Mutating a nanobody against 5-carboxymethyl-2-hydroxymuconate isomerase

The target is 5-carboxymethyl-2-hydroxymuconate isomerase from Parashewanella.

Target sequence: MPHCIIEHSDDFNSSILVEAVFKGALTSRLFESQDIKVRAQPFSHYQVGFKRSAFIHVTLRMMSGRGYEQKVNLVQSVVEQLKGLNYDEVSITTEIQEIDERTYCKQLV

Starting nanobody, numbered sequentially rather than by an antibody scheme: QVQLQESGGGLVQAGGSLRLSCAASGSVSISGFVTWYRQAPGKQREWVATMTPDGRTSYASSVEGRFTLSRDNAKNTVYLQMNSLKPEDTAVYYCNLLTERGDYWGQGTQVTVSS

Predicted structure:
Amino acid sequence: MPHCIIEHSDDFNSSILVEAVFKGALTSRLFESQDIKVRAQPFSHYQVGFKRSAFIHVTLRMMSGRGYEQKVNLVQSVVEQLKGLNYDEVSITTEIQEIDERTYCKQLV
Amino acid sequence: QVQLQESGGGLVQAGGSLRLSCAASGSVSISGFVTWYRQAPGKQREWVATMTPDGRTSYASSVEGRFTLSRDNAKNTVYLQMNSLKPEDTAVYYCNLLTERGDYWGQGTQVTVSS
């Protein structure tokens, strides 16, 4: 399961970013589609450099245990989808935060 | 096996219109994520438009208001209607279908817009 969390400046349409990140996670082939959860939060109050440059940051929360190459490919797949949107002058960053399975619980109801 | 086939490209004058088609064959429905990309000579491939499995559409800012996606499930086809074409729209247009079973690409169709 990944929780994909997008934090971005309010210059962007959140739903377009959600679609791109979902496609990136799915094309990595690490996850079943029903397990991929993507959400976005726009920020109207932020500072990036002196120019208040636009940003997109993605945190991919996933279970530990994947290999380094799998995780790098996942990050690259997500970044490539966001780059493909062809925005100008935006900082795009993506990271993985692994979840300790010993303190994780999932319930489908 | 699933095959994607783009069609509808060609030469058109600025201000004109074209309709591109992306048809899927085999056992897989066109009901996945259908995305159009384009690539002009010497440039990176860029995203143009996406239709989600539930039929929502989104467009790059450079084409919004001029291009429209639609889907015909009976023909297993997605269409990209391109109006008010500009020389900057000149590119090879590629259709991508992303499903749970696979990530499929067509071979591309050339669109050339003369001034």

All structures and binding effects described here are computer predictions, not laboratory measurements.

Round 1. Glu100Asp shortens an acidic side chain in the binder's CDR3. The glutamate packs against and hydrogen-bonds to the target's Ser33, close to the like charge of target Glu32. With Glu100Asp, the binder is predicted to grip the target better, and the variant becomes the current lead. Aspartate keeps these contacts and adds hydrogen bonds to the Ser33 backbone and, through its own backbone, to target Arg29. The charge is unchanged, so the gain probably comes from a better fit of the shorter side chain.

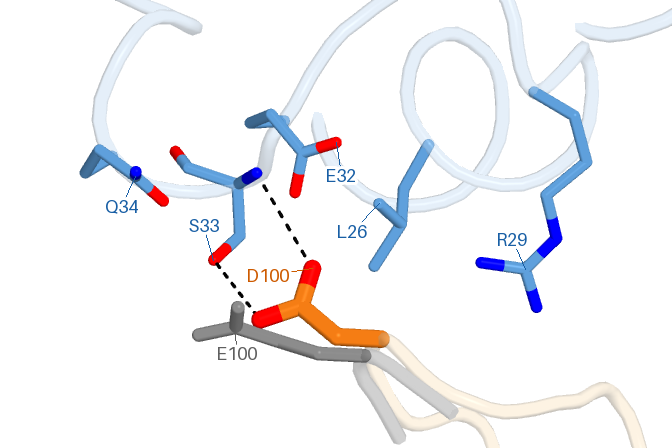
Glu100Asp near target Arg29, Glu32 and Ser33, with the old side chain in gray, the new one in orange and target residues in blue. Each close-up shows one of several predicted models, with close polar atoms joined by dashes; a bond that most other predictions lack is treated as absent in the text.

Round 2. Phe33Leu replaces a CDR1 ring that rests on Phe22 and Lys23 of a target helix. The modeled complex suggests tighter binding than with the current lead, so the mutation is carried forward. Leucine packs on Lys23 alone. Elsewhere, binder Asn96 gains a hydrogen bond to Lys23 and Asp100 packs on target Glu32, while binder Glu46 and Thr52 lose packing on target Asn86 and Glu19, respectively. A smaller hydrophobic side chain may let the whole binder settle more comfortably.

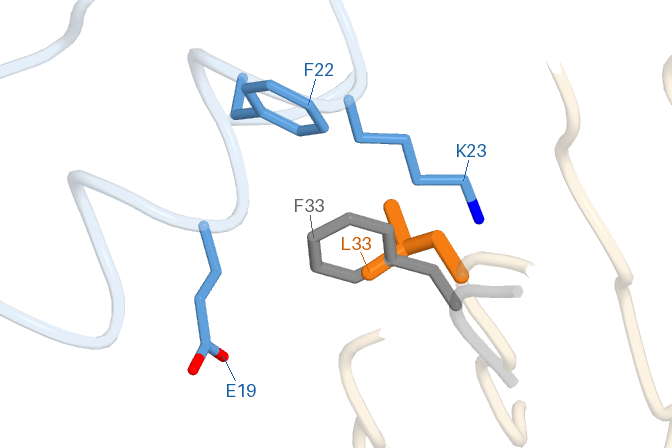
Phe33Leu beside target Glu19, Phe22 and Lys23.

Round 3. Leu98Phe alters a CDR3 residue that packs against Lys23 and Leu26 on the same target helix. The predicted effect is strongly detrimental, and Leu98 stays. The variant has no reliable bound arrangement, so its contacts cannot be read. Both side chains are hydrophobic, which suggests that the difficulty is the size and flat shape of the ring.

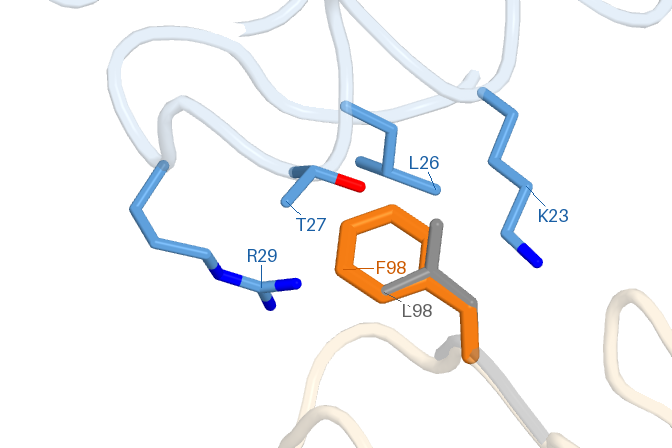
Leu98Phe laid onto the earlier design's pose, near target Lys23, Leu26, Thr27 and Arg29.

Round 4. Leu98Tyr puts a ring with a hydroxyl in place of the same leucine, against target Lys23 and Leu26. Following this mutation, the complex is predicted to be much less stable, and the current lead stands. Again the binder cannot be placed with confidence. Adding a hydrogen-bonding group does not rescue the ring, consistent with a site that suits a compact aliphatic side chain.

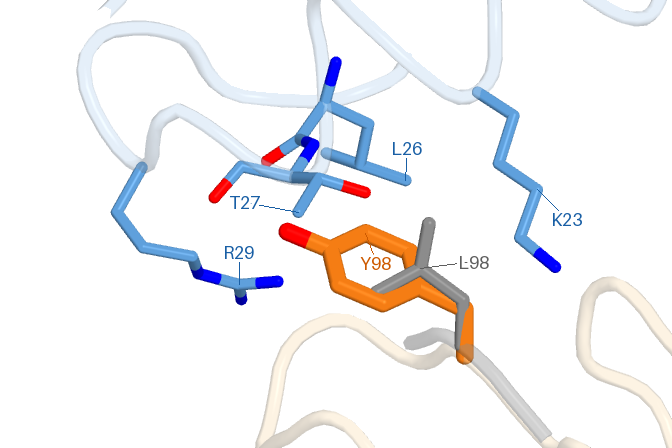
Leu98Tyr overlaid on the earlier pose, with target Lys23, Leu26, Thr27 and Arg29.

Round 5. Arg56His changes a CDR2 residue that forms a salt bridge with target Glu19 in the starting design but only grazes it in the current lead. In this variant, the predicted interaction is essentially preserved, and with no clear gain Arg56 is retained. Histidine makes no lasting contact with the target. The arginine seems to contribute little by this stage, so its length and charge are hardly missed.

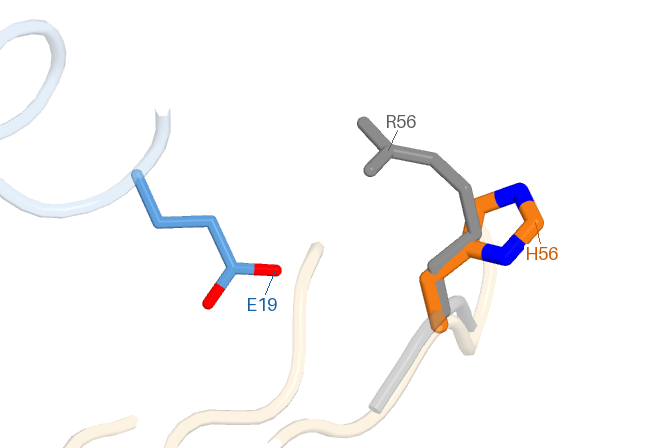
Arg56His and target Glu19.

Round 6. Asp103Tyr enlarges a CDR3 residue that lightly brushes target Thr27. With Asp103Tyr, the binder is expected to hold the target far less well, and the mutation is dropped. No dependable model of the complex emerges. So faint an original contact does not explain the loss; perhaps the aspartate helps shape CDR3, or the ring finds no room.

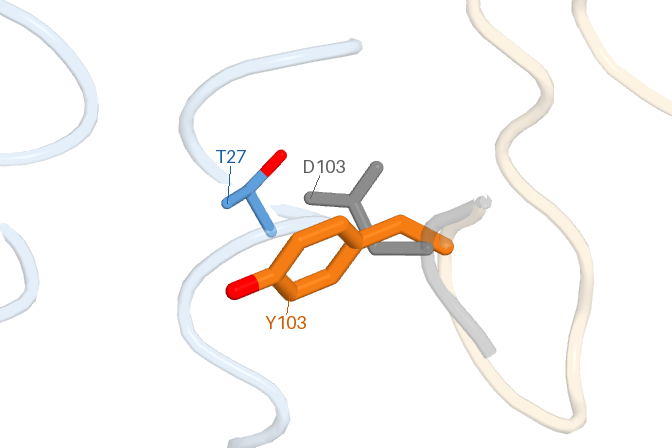
Asp103Tyr placed on the earlier design's pose, next to target Thr27.

Round 7. Thr52Tyr enlarges a CDR2 residue that only just reaches target Glu19. The model suggests that this tightens binding, and the variant becomes the current lead. Tyrosine both packs against Glu19 and hydrogen-bonds to it, and nearby binder Thr50 gains the same two kinds of contact. The longer side chain probably bridges a gap, laying its ring along the glutamate while offering a hydroxyl to the carboxylate.

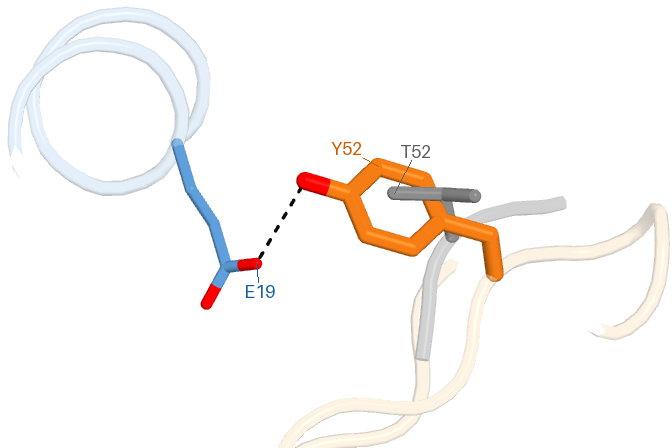
Thr52Tyr beside target Glu19.

Round 8. Ser58Ile replaces another CDR2 hydrogen-bond partner of target Glu19. The predicted verdict is a large loss, so serine stays. Isoleucine packs on target Ser15, Ile16 and Glu19, but the serine's hydrogen bond is gone, as is the one from binder Tyr52. Extra nonpolar contact apparently cannot pay for depriving a charged group of its polar partners.

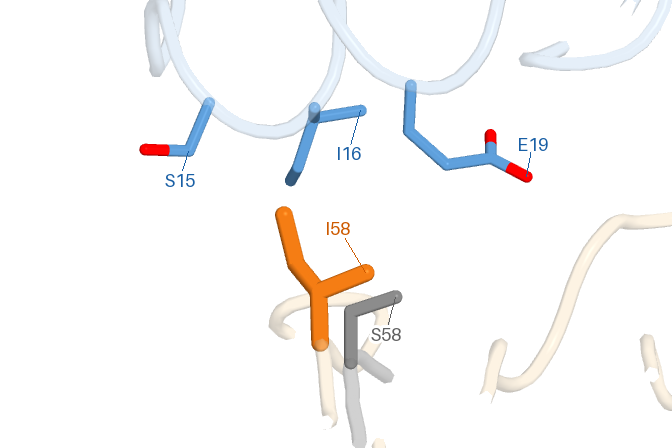
Ser58Ile among target Ser15, Ile16 and Glu19.

Round 9. Thr50Asp puts a negative charge on a CDR2 residue that hydrogen-bonds to both Glu19 and Lys23 of the target and packs on Glu19. Following Thr50Asp, the computed complex is about equally stable, and the current lead keeps threonine. Aspartate forms a salt bridge with Lys23 but sits near the like charge of Glu19. Binder Tyr52 gains packing on target Phe22 and loses its hydrogen bond to Glu19, while binder Thr35 loses its bond to Lys23. The gains and losses seem to cancel, as can happen when a charge is placed between two opposite charges.

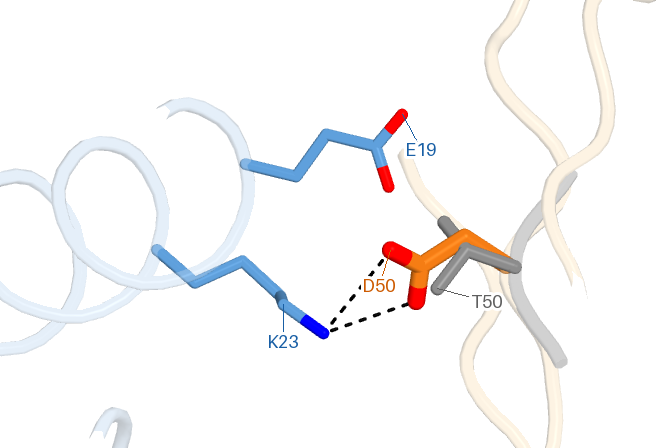
Thr50Asp with target Glu19 and Lys23.

Round 10. Tyr52Asp exchanges the binder ring that packs against and hydrogen-bonds to target Glu19 for a short acid. In this variant, the predicted interaction is weakened, and Tyr52 remains. Aspartate holds no consistent contact with the target. It probably lacks the reach of tyrosine, and its charge would oppose a closer approach to the glutamate.

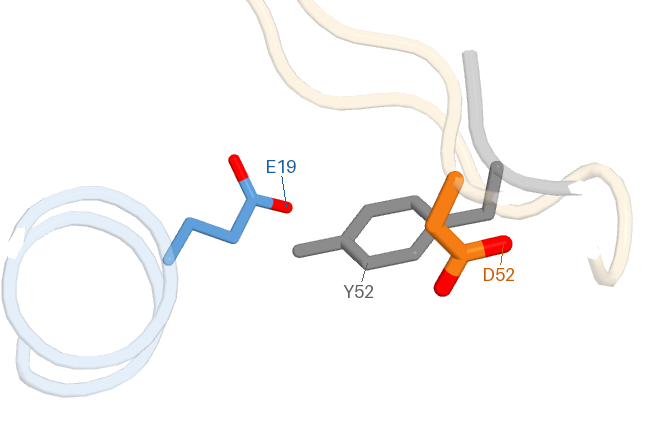
Tyr52Asp and target Glu19.

Round 11. Gly32Asn adds a side chain at a CDR1 position with no persistent target contact. With Gly32Asn, the binder is predicted to grip better, and this becomes the current lead. Asparagine makes no persistent contact either, and binder Asp100 loses its backbone hydrogen bond to target Arg29 and its packing on Glu32. The contacts do not explain the gain. One possibility is that replacing a flexible glycine steadies CDR1.

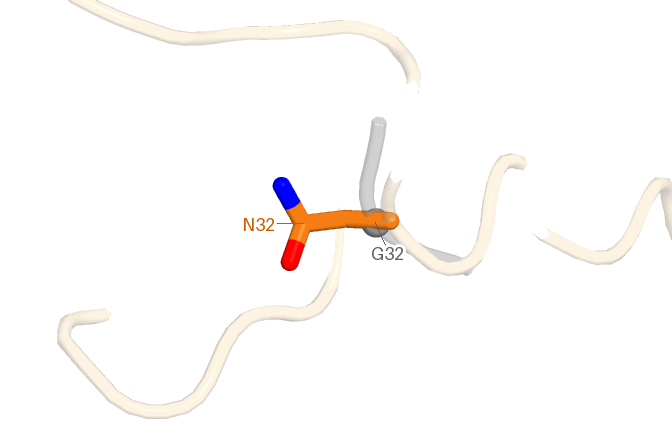
Gly32Asn, with no target residue close enough to be drawn.

Round 12. Thr99Gly removes the side chain of a CDR3 residue whose backbone hydrogen-bonds to Arg29 in a target loop. The modeling points to much looser binding, so threonine stays. The variant's position on the target is uncertain. Glycine could in principle make the same backbone bond, which suggests that the threonine side chain matters indirectly, perhaps by holding the loop in shape.

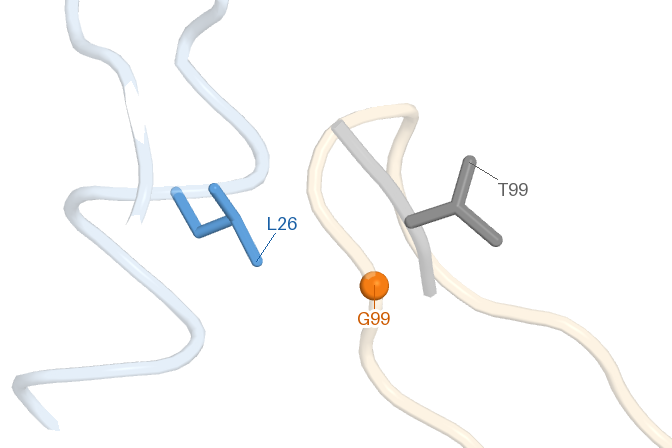
Thr99Gly near target Leu26.

Round 13. Leu98Glu introduces an acid where the binder's leucine lies against target Lys23 and Leu26. The computed effect is severely detrimental, and the mutation is not kept. No trustworthy bound structure results. Although a salt bridge to Lys23 is conceivable, a carboxylate is a poor partner for Leu26 and the lysine's hydrocarbon stem. Together with the aromatic variants, this suggests that position 98 depends on both shape and hydrophobicity.

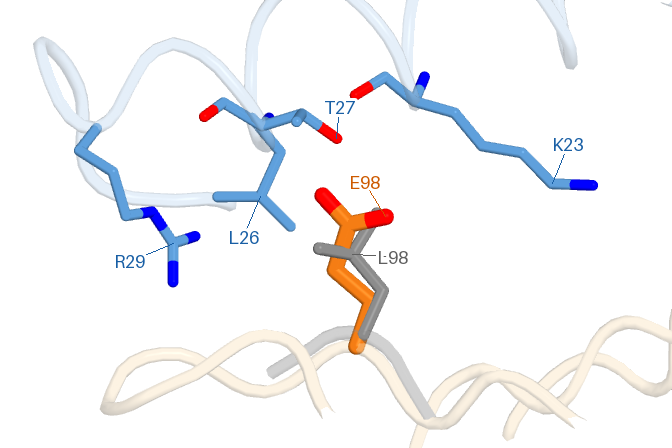
Leu98Glu laid onto the earlier pose, near target Lys23, Leu26, Thr27 and Arg29.

Round 14. Thr50Pro replaces the binder threonine that now packs on and hydrogen-bonds to both Glu19 and Lys23 of the target. Following this mutation, the predicted complex is far less stable, and the current lead is unchanged. The model finds no convincing placement for the variant. Unlike threonine or the tolerated aspartate, proline has no polar side-chain group for either charge, and its ring may also distort the binder's backbone.

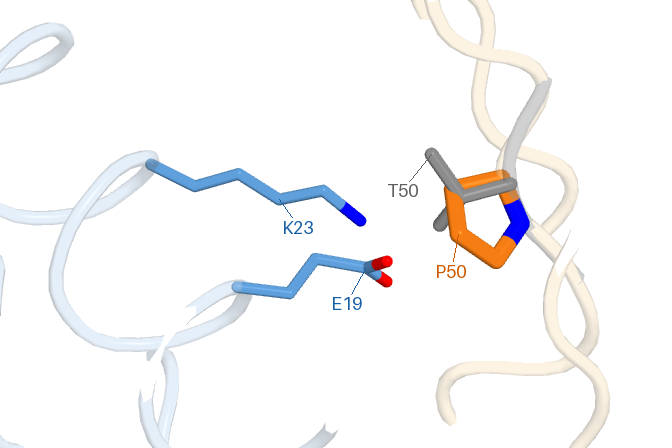
Thr50Pro overlaid on the earlier design's pose, with target Glu19 and Lys23.

Round 15. Gly102Leu adds bulk at a CDR3 position in marginal contact with target Arg29. In this variant, the predicted interaction is greatly weakened, and glycine is retained. How the variant would sit on the target is unresolved. The loop may need a backbone conformation that favors glycine, or a leucine may crowd Arg29.

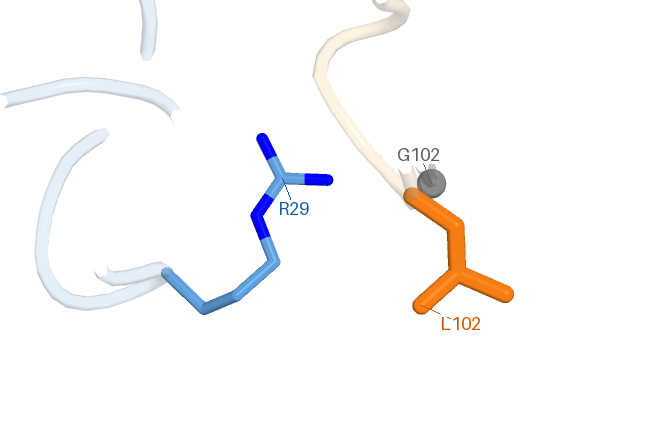
Gly102Leu placed on the earlier pose, beside target Arg29.

Round 16. Thr99Asp places an acid at the CDR3 position whose backbone hydrogen-bonds to target Arg29. With Thr99Asp, the binder is expected to grip much worse, so Thr99 stays. The backbone bond survives. Binder Tyr37 and Asn96 gain hydrogen bonds to target Lys23 as Thr50 loses its own, and Asp100 regains packing on target Glu32. These shifts do not clearly account for so large a loss. As with glycine, the loop may miss the support of threonine's branched side chain.

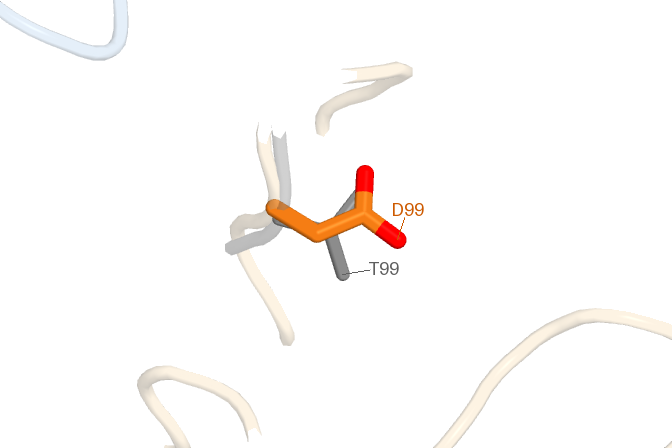
Thr99Asp, with no target residue near enough to be shown.

Round 17. Tyr52Leu substitutes an aliphatic side chain for the binder tyrosine that packs on and hydrogen-bonds to target Glu19. The modeled complex suggests far looser binding, and tyrosine is kept. Leucine scarcely reaches Glu19, and binder Thr50 loses its packing on Glu19 and its hydrogen bonds to Glu19 and Lys23. New bonds from binder Tyr37 and Asn96 to Lys23, and from the Asp100 backbone to target Arg29, do not compensate. Threonine, aspartate and leucine all fare worse than tyrosine here, so the position probably needs both reach and a hydrogen-bond donor.

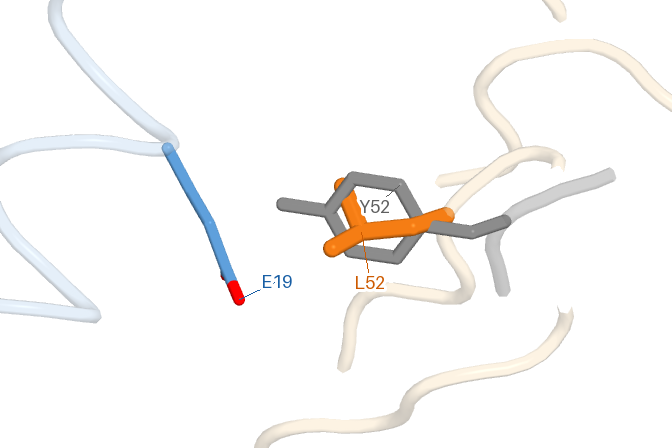
Tyr52Leu beside target Glu19.

The best design overall is the lead from round 11, carrying Gly32Asn/Phe33Leu/Thr52Tyr/Glu100Asp. It is predicted to bind far better than the starting nanobody, and its interface is modeled with confidence.

Final sequence: QVQLQESGGGLVQAGGSLRLSCAASGSVSISNLVTWYRQAPGKQREWVATMYPDGRTSYASSVEGRFTLSRDNAKNTVYLQMNSLKPEDTAVYYCNLLTDRGDYWGQGTQVTVSS

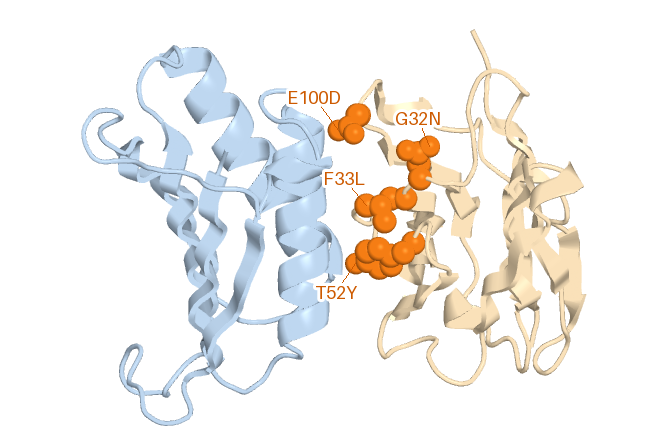
The whole final complex, with the target in pale blue, the binder in pale orange and the side chains that differ from the start as orange spheres.

The predictions favor a binder that meets the target's helical Glu19 and Lys23 with neutral hydroxyl groups. Binder Thr50, Tyr52 and Ser58 hydrogen-bond to Glu19, while Thr35 and Thr50 do so to Lys23. Position 52 does best with a long aromatic donor, and position 58 with a small polar side chain. An acid at 50 brings no net gain, and arginine at 56 appears dispensable.

Along the same helix, the models prefer leucine to an aromatic ring at two binder positions: 33, against target Phe22 and Lys23, and 98, against Lys23 and Leu26. Further along, the backbone of binder Thr99 bonds to target Arg29, and a short acid at 100 engages target Ser33. Asparagine is favored over glycine at binder position 32, without any lasting contact of its own. The framework also takes part, though no round varies it: Trp47 packs on target Ile16 and Leu85 and pairs backbones with Gly84, Tyr37 hydrogen-bonds to target Gln81, and Glu46 packs on target Asn86.

The predictions argue against trading the binder's hydroxyls around target Glu19 for nonpolar side chains, and against an acid at 52 or a ring or acid at 98. They also favor keeping Thr99, Gly102 and Asp103 in CDR3, where side chains with little or no target contact still prove costly to change.